Student: A phenylalanine lines the pocket where our target, Autophagy-related protein 8A, meets a nanobody's tryptophan.

The target sequence is MARTSFKLEHPLERRQAESARIREKYSDRIPVIVEKADKTDVPEIDKKKYLVPADLTVGQFVYVVRKRIKLSPEKAIFVFVKNTLPPTASLMSAIYEENKDEDGFLYMTYSGENTFGSA

The starting nanobody is EVQLLESGGGEVQPGGSLRLSCAASGSGFSSANMSWYRQAPGKQREWVSTITSDGSTFYAESVKGRFTISRDNAKNTLYLQMSSLRAEDTAVYYCARLSVGSSDWSLLTFYWGQGTLVTVKP

Co-folded model of the target and the binder:
């Protein structure tokens, strides 16, 4: 799948500087970038940048994302890390340590489908 | 400001039951996601259960089938019904509320109660 729009809009050096700055200021938080997957009909999220506590579960965070995109109760949302659905009971801290980008952010992509991209 | 006060902890025999309560002050309880966490001596705090504002419930595998989370929005109170208690359930239990800030970065913050001690005698 193509890179996220955040990565396309910002060069690596600038992303690394921003993640270092935000991690220093909020040392008890994990910086997460959330974007819509290509070719899905769910609404675009209006807020992409999140600082989450280490103890937050994936499921709790997915609920926050769902509320942000104002999805109808009957519609499903799937949130991916590196093209994989993380277990909902996993801690965001564990997901971050396993999946953080070289720029220091954790990237998550949401879709209305349970398979990432064109799979 | 949100304040959270747990109660209902105590000593219990293995196989016993307890019901924990968390009284929340401040506005917005009915729209908040509420959780229970616990911390045993010498261990890291661990997630136990969450109930969302729309009533969906989630449980850690270690407590599934034995604990039930619930809420009473009219009383601004969160509950944890614990059954079939085991020695490994001994811990201080914390009520937690998730707040979502609004700025360039959306800051998610847990607000914690002071905790209530549950002791399951061996």
């Amino acid at each position: 799948m193509a890179r996220t729009s955040f990565k396309l809009e910002h060069p690596l050096e600038r992303r690394q500087a921003e993640s270092a700055r935000i991690r220093e200021k909020y040392s008890d938080r994990i910086p997460v970038i959330v974007e819509k997957a290509d070719k899905t009909d769910v609404p675009e999220i209006d807020k992409k940048k999140y600082l989450v506590p280490a103890d937050l579960t994936v499921g709790q965070f997915v609920y926050v994302v769902r509320k942000r995109i104002k999805l109808s109760p009957e519609k499903a949302i799937f949130v991916f890390v590196k093209n994989t659905l993380p277990p909902t009971a996993s801690l965001m801290s564990a997901i971050y340590e396993e999946n953080k980008d070289e720029d220091g952010f954790l990237y998550m992509t949401y879709s209305g489908e349970n398979t990432f991209g064109s799979a | 400001e949100v304040q959270l006060l747990e109660s209902g902890g105590g000593e219990v025999q293995p196989g016993g039951s307890l019901r924990l309560s968390c009284a929340a002050s401040g506005s917005g309880f009915s729209s908040a996601n509420m959780s229970w966490y616990r911390q045993a001596p010498g261990k890291q705090r661990e997630w136990v259960s969450t109930i969302t504002s729309d009533g969906s419930t989630f449980y850690a595998e270690s407590v599934k089938g034995r604990f039930t989370i619930s809420r009473d929005n009219a009383k601004n109170t969160l509950y944890l019904q614990m059954s079939s208690l085991r020695a490994e359930d001994t811990a201080v239990y914390y009520c937690a509320r998730l707040s979502v800030g609004s700025s360039d970065w959306s800051l998610l913050t847990f607000y914690w109660g002071q905790g209530t001690l549950v002791t399951v005698k061996p």

How are variants compared?

Tutor: Each is ranked against the parent sequence, the best so far. All structures are predicted, and the outcomes are computed from their interfaces rather than measured. Numbering is sequential along each chain, without an antibody scheme.

Student: The first trial is L98G+S106Y, in the binder's CDR3. L98 rests against target L56, while S106 touches target Y50 and pairs its backbone with K49 and L51. What happens?

Tutor: It ranks far lower, with no reliable pose. Glycine may leave a cavity, or tyrosine may crowd the paired strands.

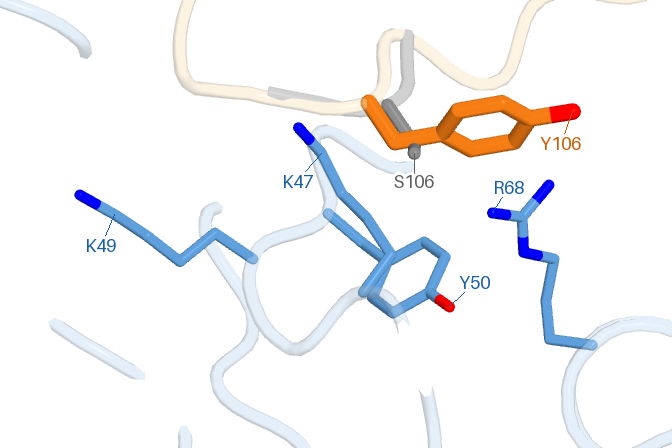
S106Y is shown by target K47, K49 and Y50, with the old side chain gray, the new orange and the target blue. The close-ups each come from a single predicted structure, whose polar contacts are dashed; the text follows the consensus of the predictions, so the two can differ.

Student: What about V100L+L108I? Both positions touch target V64, and L108 also meets target V52 and F61, its backbone hydrogen-bonding to R29 and L51.

Tutor: The calculation strongly disfavors the pair and cannot place the binder confidently. Both side chains stay hydrophobic, so shape probably matters.

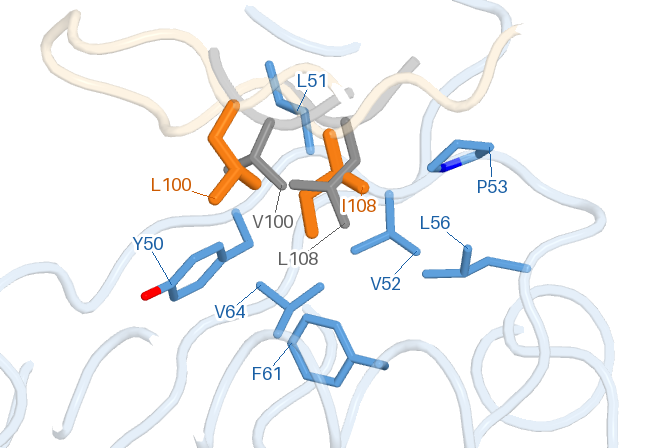
V100L+L108I is shown with target V52, F61 and V64.

Student: W105 occupies that target pocket, among I22, P31, I33, K49, Y50, L51 and F105, and hydrogen-bonds to E18. How does W105S fare?

Tutor: It is expected to hurt greatly. No dependable pose emerges, plausibly because serine is too small and polar for this largely hydrophobic hollow.

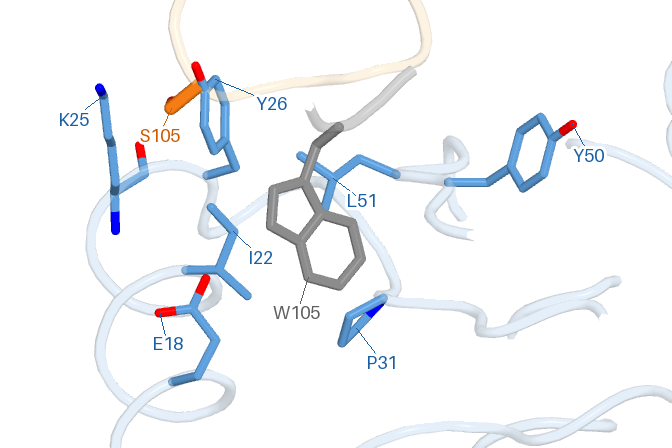
W105S is laid onto the parent's pose beside target E18, I22 and L51.

Student: And D104Q+L108K? D104 forms a salt bridge with target K49, and L108 lies against target V52, F61 and V64.

Tutor: That ranks much lower, leaving the placement uncertain. Losing the charge pair or burying lysine among hydrophobic residues could each be costly.

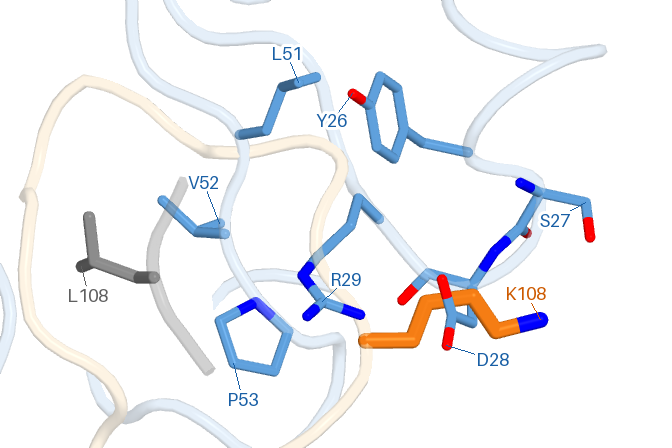
L108K is overlaid on the parent's pose near target R29, L51 and V52.

Student: L98N+S103F changes the leucine against target L56 and the serine whose backbone bonds to target K47. What follows?

Tutor: It is heavily disfavored, without a trustworthy pose. Asparagine may suit the nonpolar contact poorly, or phenylalanine may disturb the loop.

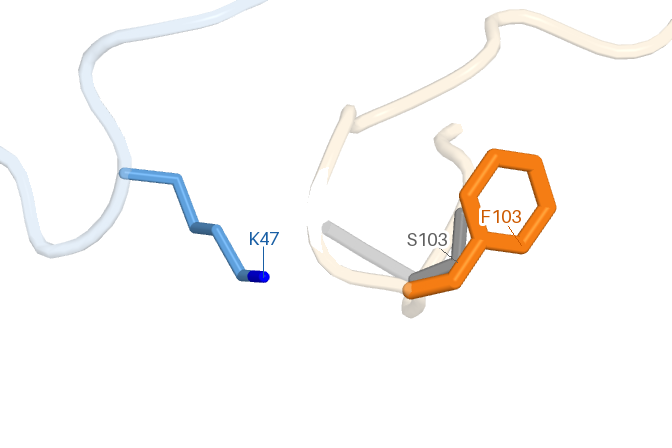
S103F appears beside target K47.

Student: S103V+L108Y revisits that serine near target K47 and the leucine against target V52. How does it rank?

Tutor: Far lower, and the binding mode is unresolved. Tyrosine may be too bulky for the leucine's space, though valine could also strain the loop.

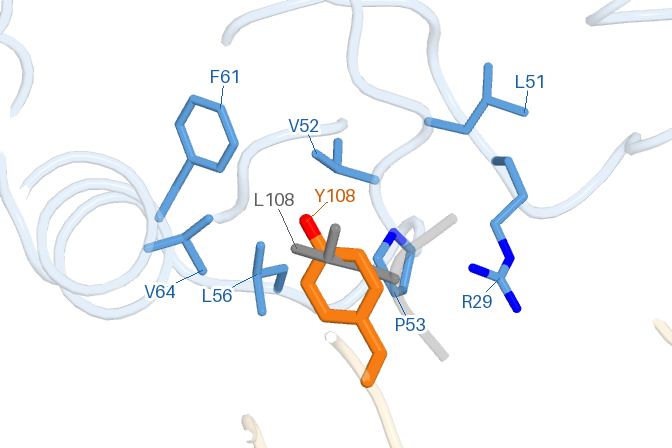
L108Y is drawn with target V52, F61 and V64.

Student: What of W105I+L108V, at the target's I22 pocket and V52 patch?

Tutor: Together they are expected to hurt badly, and no convincing complex forms. Smaller side chains that branch near the backbone may fill these spaces poorly.

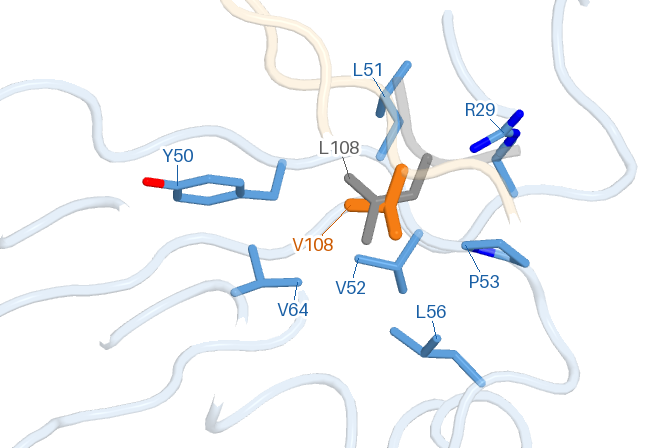
L108V appears with target L51, V52 and V64.

Student: S35D+W105Q replaces the pocket tryptophan and a CDR1 serine that hydrogen-bonds to target Q60. What is predicted?

Tutor: It ranks lower. D35 keeps that bond, but Q105 contacts target R68 instead of the pocket. Binder L108 and W112 gain packing against target P53 and D55, while CDR2 loses packing against target Q60 and Y63, suggesting a shifted pose.

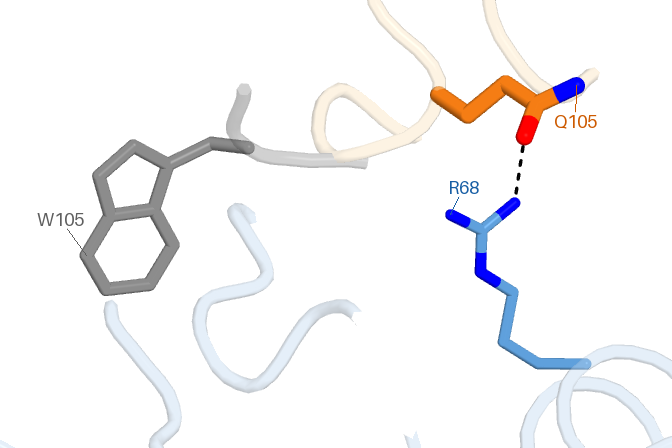
W105Q is shown near target R68, with the old binder laid onto the new pose.

Student: T109 hydrogen-bonds to target R29. What does T109D do?

Tutor: The calculation disfavors it sharply and settles on no pose. Aspartate beside arginine sounds attractive, so the contacts don't explain this.

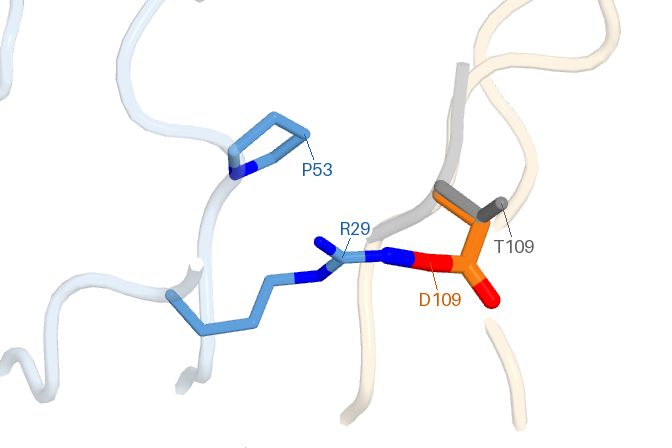
T109D is drawn beside target R29 and P53.

Student: And S106I, where serine touches target Y50 and pairs with the K49 and L51 backbone?

Tutor: It ranks higher and becomes the parent sequence. Isoleucine keeps those contacts and adds packing against target K47, although binder S103 loses its bond there. Its branched shape probably suits a strand and covers the lysine's nonpolar stem.

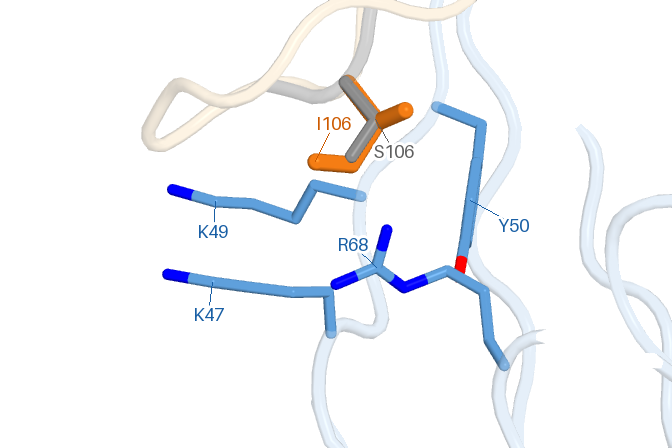
S106I appears with target K47, K49 and Y50.

Student: F110, in CDR3, leans on target P53, D55 and L56. How does F110Y compare?

Tutor: It is disfavored, despite keeping that packing and adding a hydrogen bond to target Q60. Perhaps the bond doesn't repay stripping water from the hydroxyl.

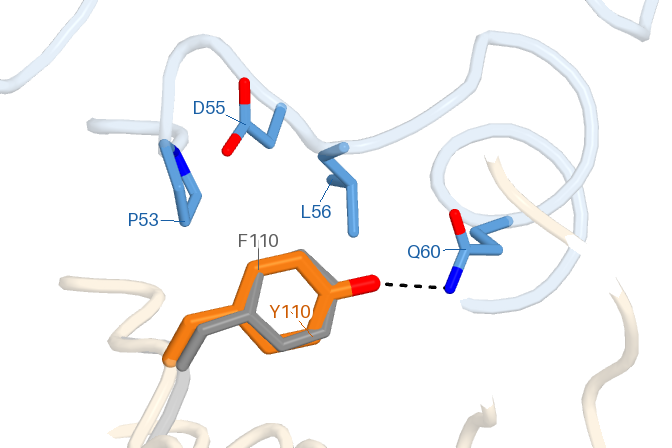
F110Y is shown with target P53, D55, L56 and Q60.

Student: S103 now only grazes target K47. What about S103K?

Tutor: The ranking is essentially unchanged, so the parent sequence stays. Lysine finds no lasting partner and presumably faces solvent.

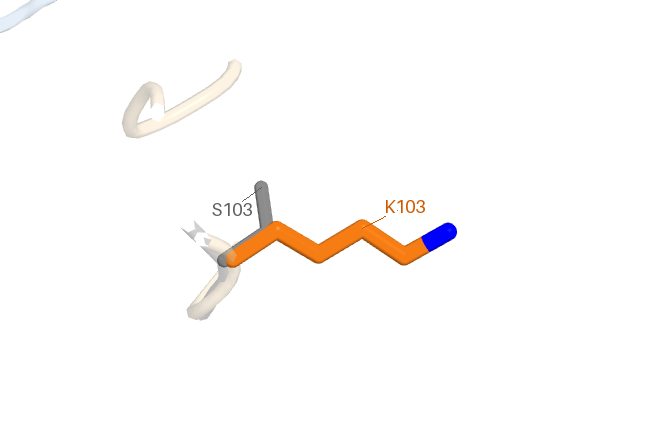
S103K is shown with no target residue near enough to draw.

Student: N33K+F110Y alters a CDR1 contact with target Y63 and the ring against target P53. The result?

Tutor: It ranks far lower, with no reliable placement. F110Y alone is less damaging, so lysine probably adds a penalty.

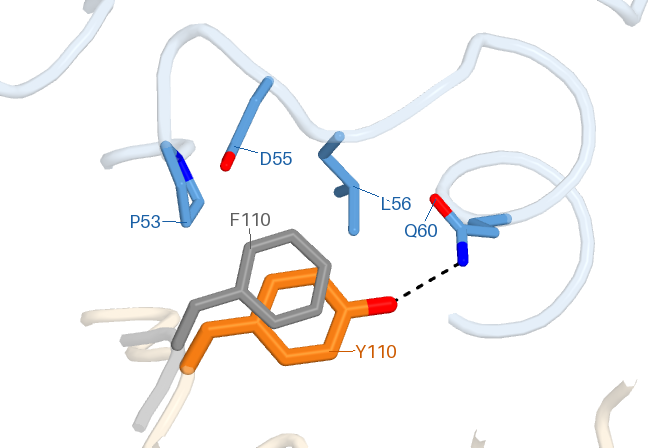
F110Y appears near target P53, D55 and L56.

Student: In CDR2, T52 touches target Y63, while F58 has no consistent contact. How does T52Y+F58Y do?

Tutor: The calculation favors it, and both substitutions carry forward. Y52 lies against target Q60 and Y63 and hydrogen-bonds to the G59 and Q60 backbone, whereas Y58 still lacks a steady partner. That suggests Y52 contributes, though neither is tested alone.

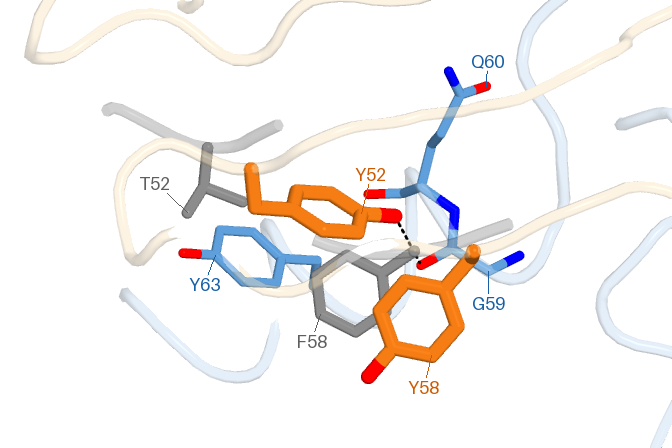
T52Y+F58Y is drawn with target G59, Q60 and Y63.

Student: T50Q+T109V replaces threonines that hydrogen-bond to target Q60 and R29, respectively. Where does it land?

Tutor: Much lower. Q50 still bonds to target Q60 and packs against it, but V109 hardly reaches target R29. Since T109D also ranks far lower, threonine's hydroxyl may matter there, though Q50 could share the blame.

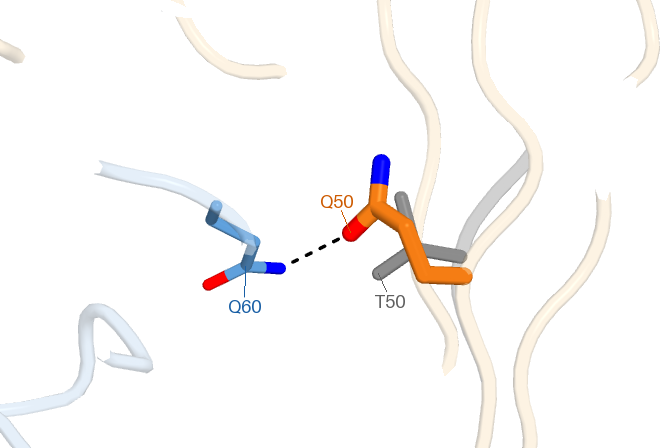
T50Q appears beside target Q60.

Student: What about L98Y+W105I, changing the contact with target L56 and the pocket tryptophan?

Tutor: It is expected to hurt severely, and the pose is uncertain. Tyrosine may overfill its space, or isoleucine may fit the pocket poorly.

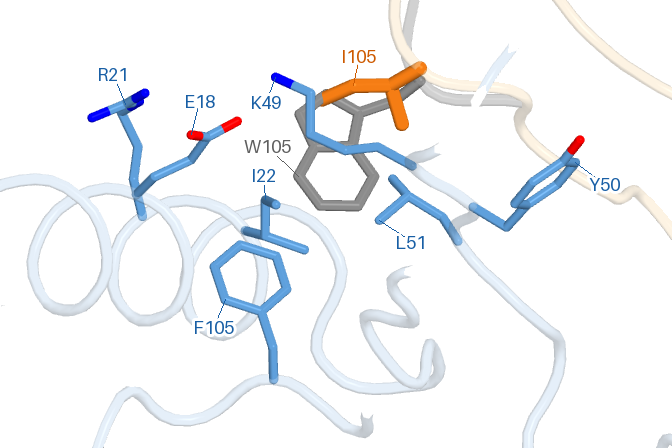
W105I is shown with target I22, L51 and F105.

Student: D54L+W105M changes that tryptophan and a CDR2 aspartate against target Y63. What happens?

Tutor: It ranks about level and isn't kept. M105 touches target I22, K49 and L51, while L54 only brushes target Y63. Binder I106 gains contact with target R68, and D104 loses its salt bridge. Flexible, hydrophobic methionine may fit where serine, glutamine and isoleucine seem not to, although D54L could be compensating.

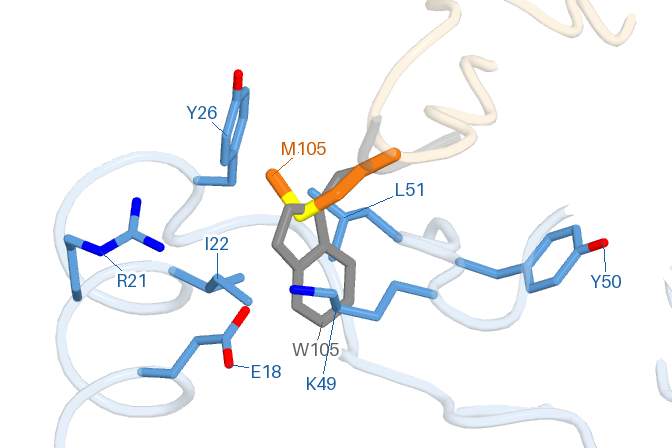
W105M is drawn with target I22, K49 and L51.

Student: And N33V+S103G? N33 rests on target Y63, and S103 skims target K47.

Tutor: This ranks higher and becomes the parent sequence. V33 keeps the Y63 contact, and G103 restores the backbone bond to target K47. Binder S53 gains a hydrogen bond to target Y63, while Y52 loses its bonds to the target backbone. Valine may suit the aromatic face and glycine may ease the turn, but their effects aren't separated.

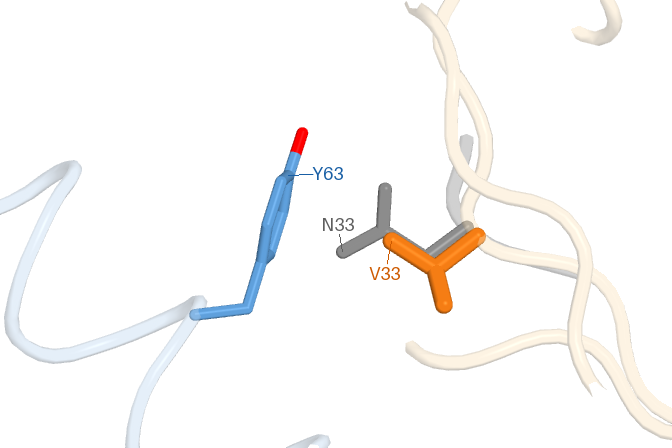
N33V appears beside target Y63.

Student: Which design ranks highest overall?

Tutor: The one carrying N33V+T52Y+F58Y+S103G+S106I, which ranks far above the start and has a confidently predicted interface.

Its sequence is EVQLLESGGGEVQPGGSLRLSCAASGSGFSSAVMSWYRQAPGKQREWVSTIYSDGSTYYAESVKGRFTISRDNAKNTLYLQMSSLRAEDTAVYYCARLSVGSGDWILLTFYWGQGTLVTVKP

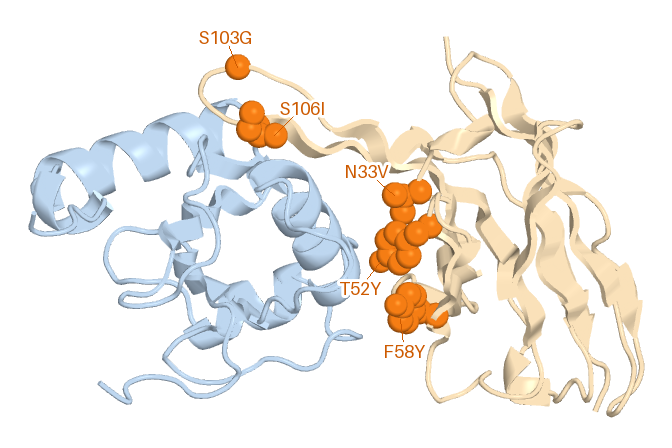
The final complex shows the target pale blue, the binder pale orange and the substituted side chains as orange spheres.

Student: So what does this target want from a binder?

Tutor: The predictions favor a CDR3 that pairs with the target strand at K49 and L51, flanked by hydrophobic anchors. Binder position 105 suits tryptophan, with methionine a possible alternative, and 108 suits leucine, against target V52 and V64. Isoleucine is preferred over serine at 106, threonine over aspartate at 109, and phenylalanine over tyrosine at 110.

Paired substitutions more tentatively support keeping L98 and V100, placing glycine at 103, and setting V33 and Y52 against target Y63. The calculations argue against small or polar residues in the tryptophan pocket, and probably against charge, extra bulk or altered branching at 108. An added hydrogen bond or complementary charge is not by itself enough to improve predicted binding.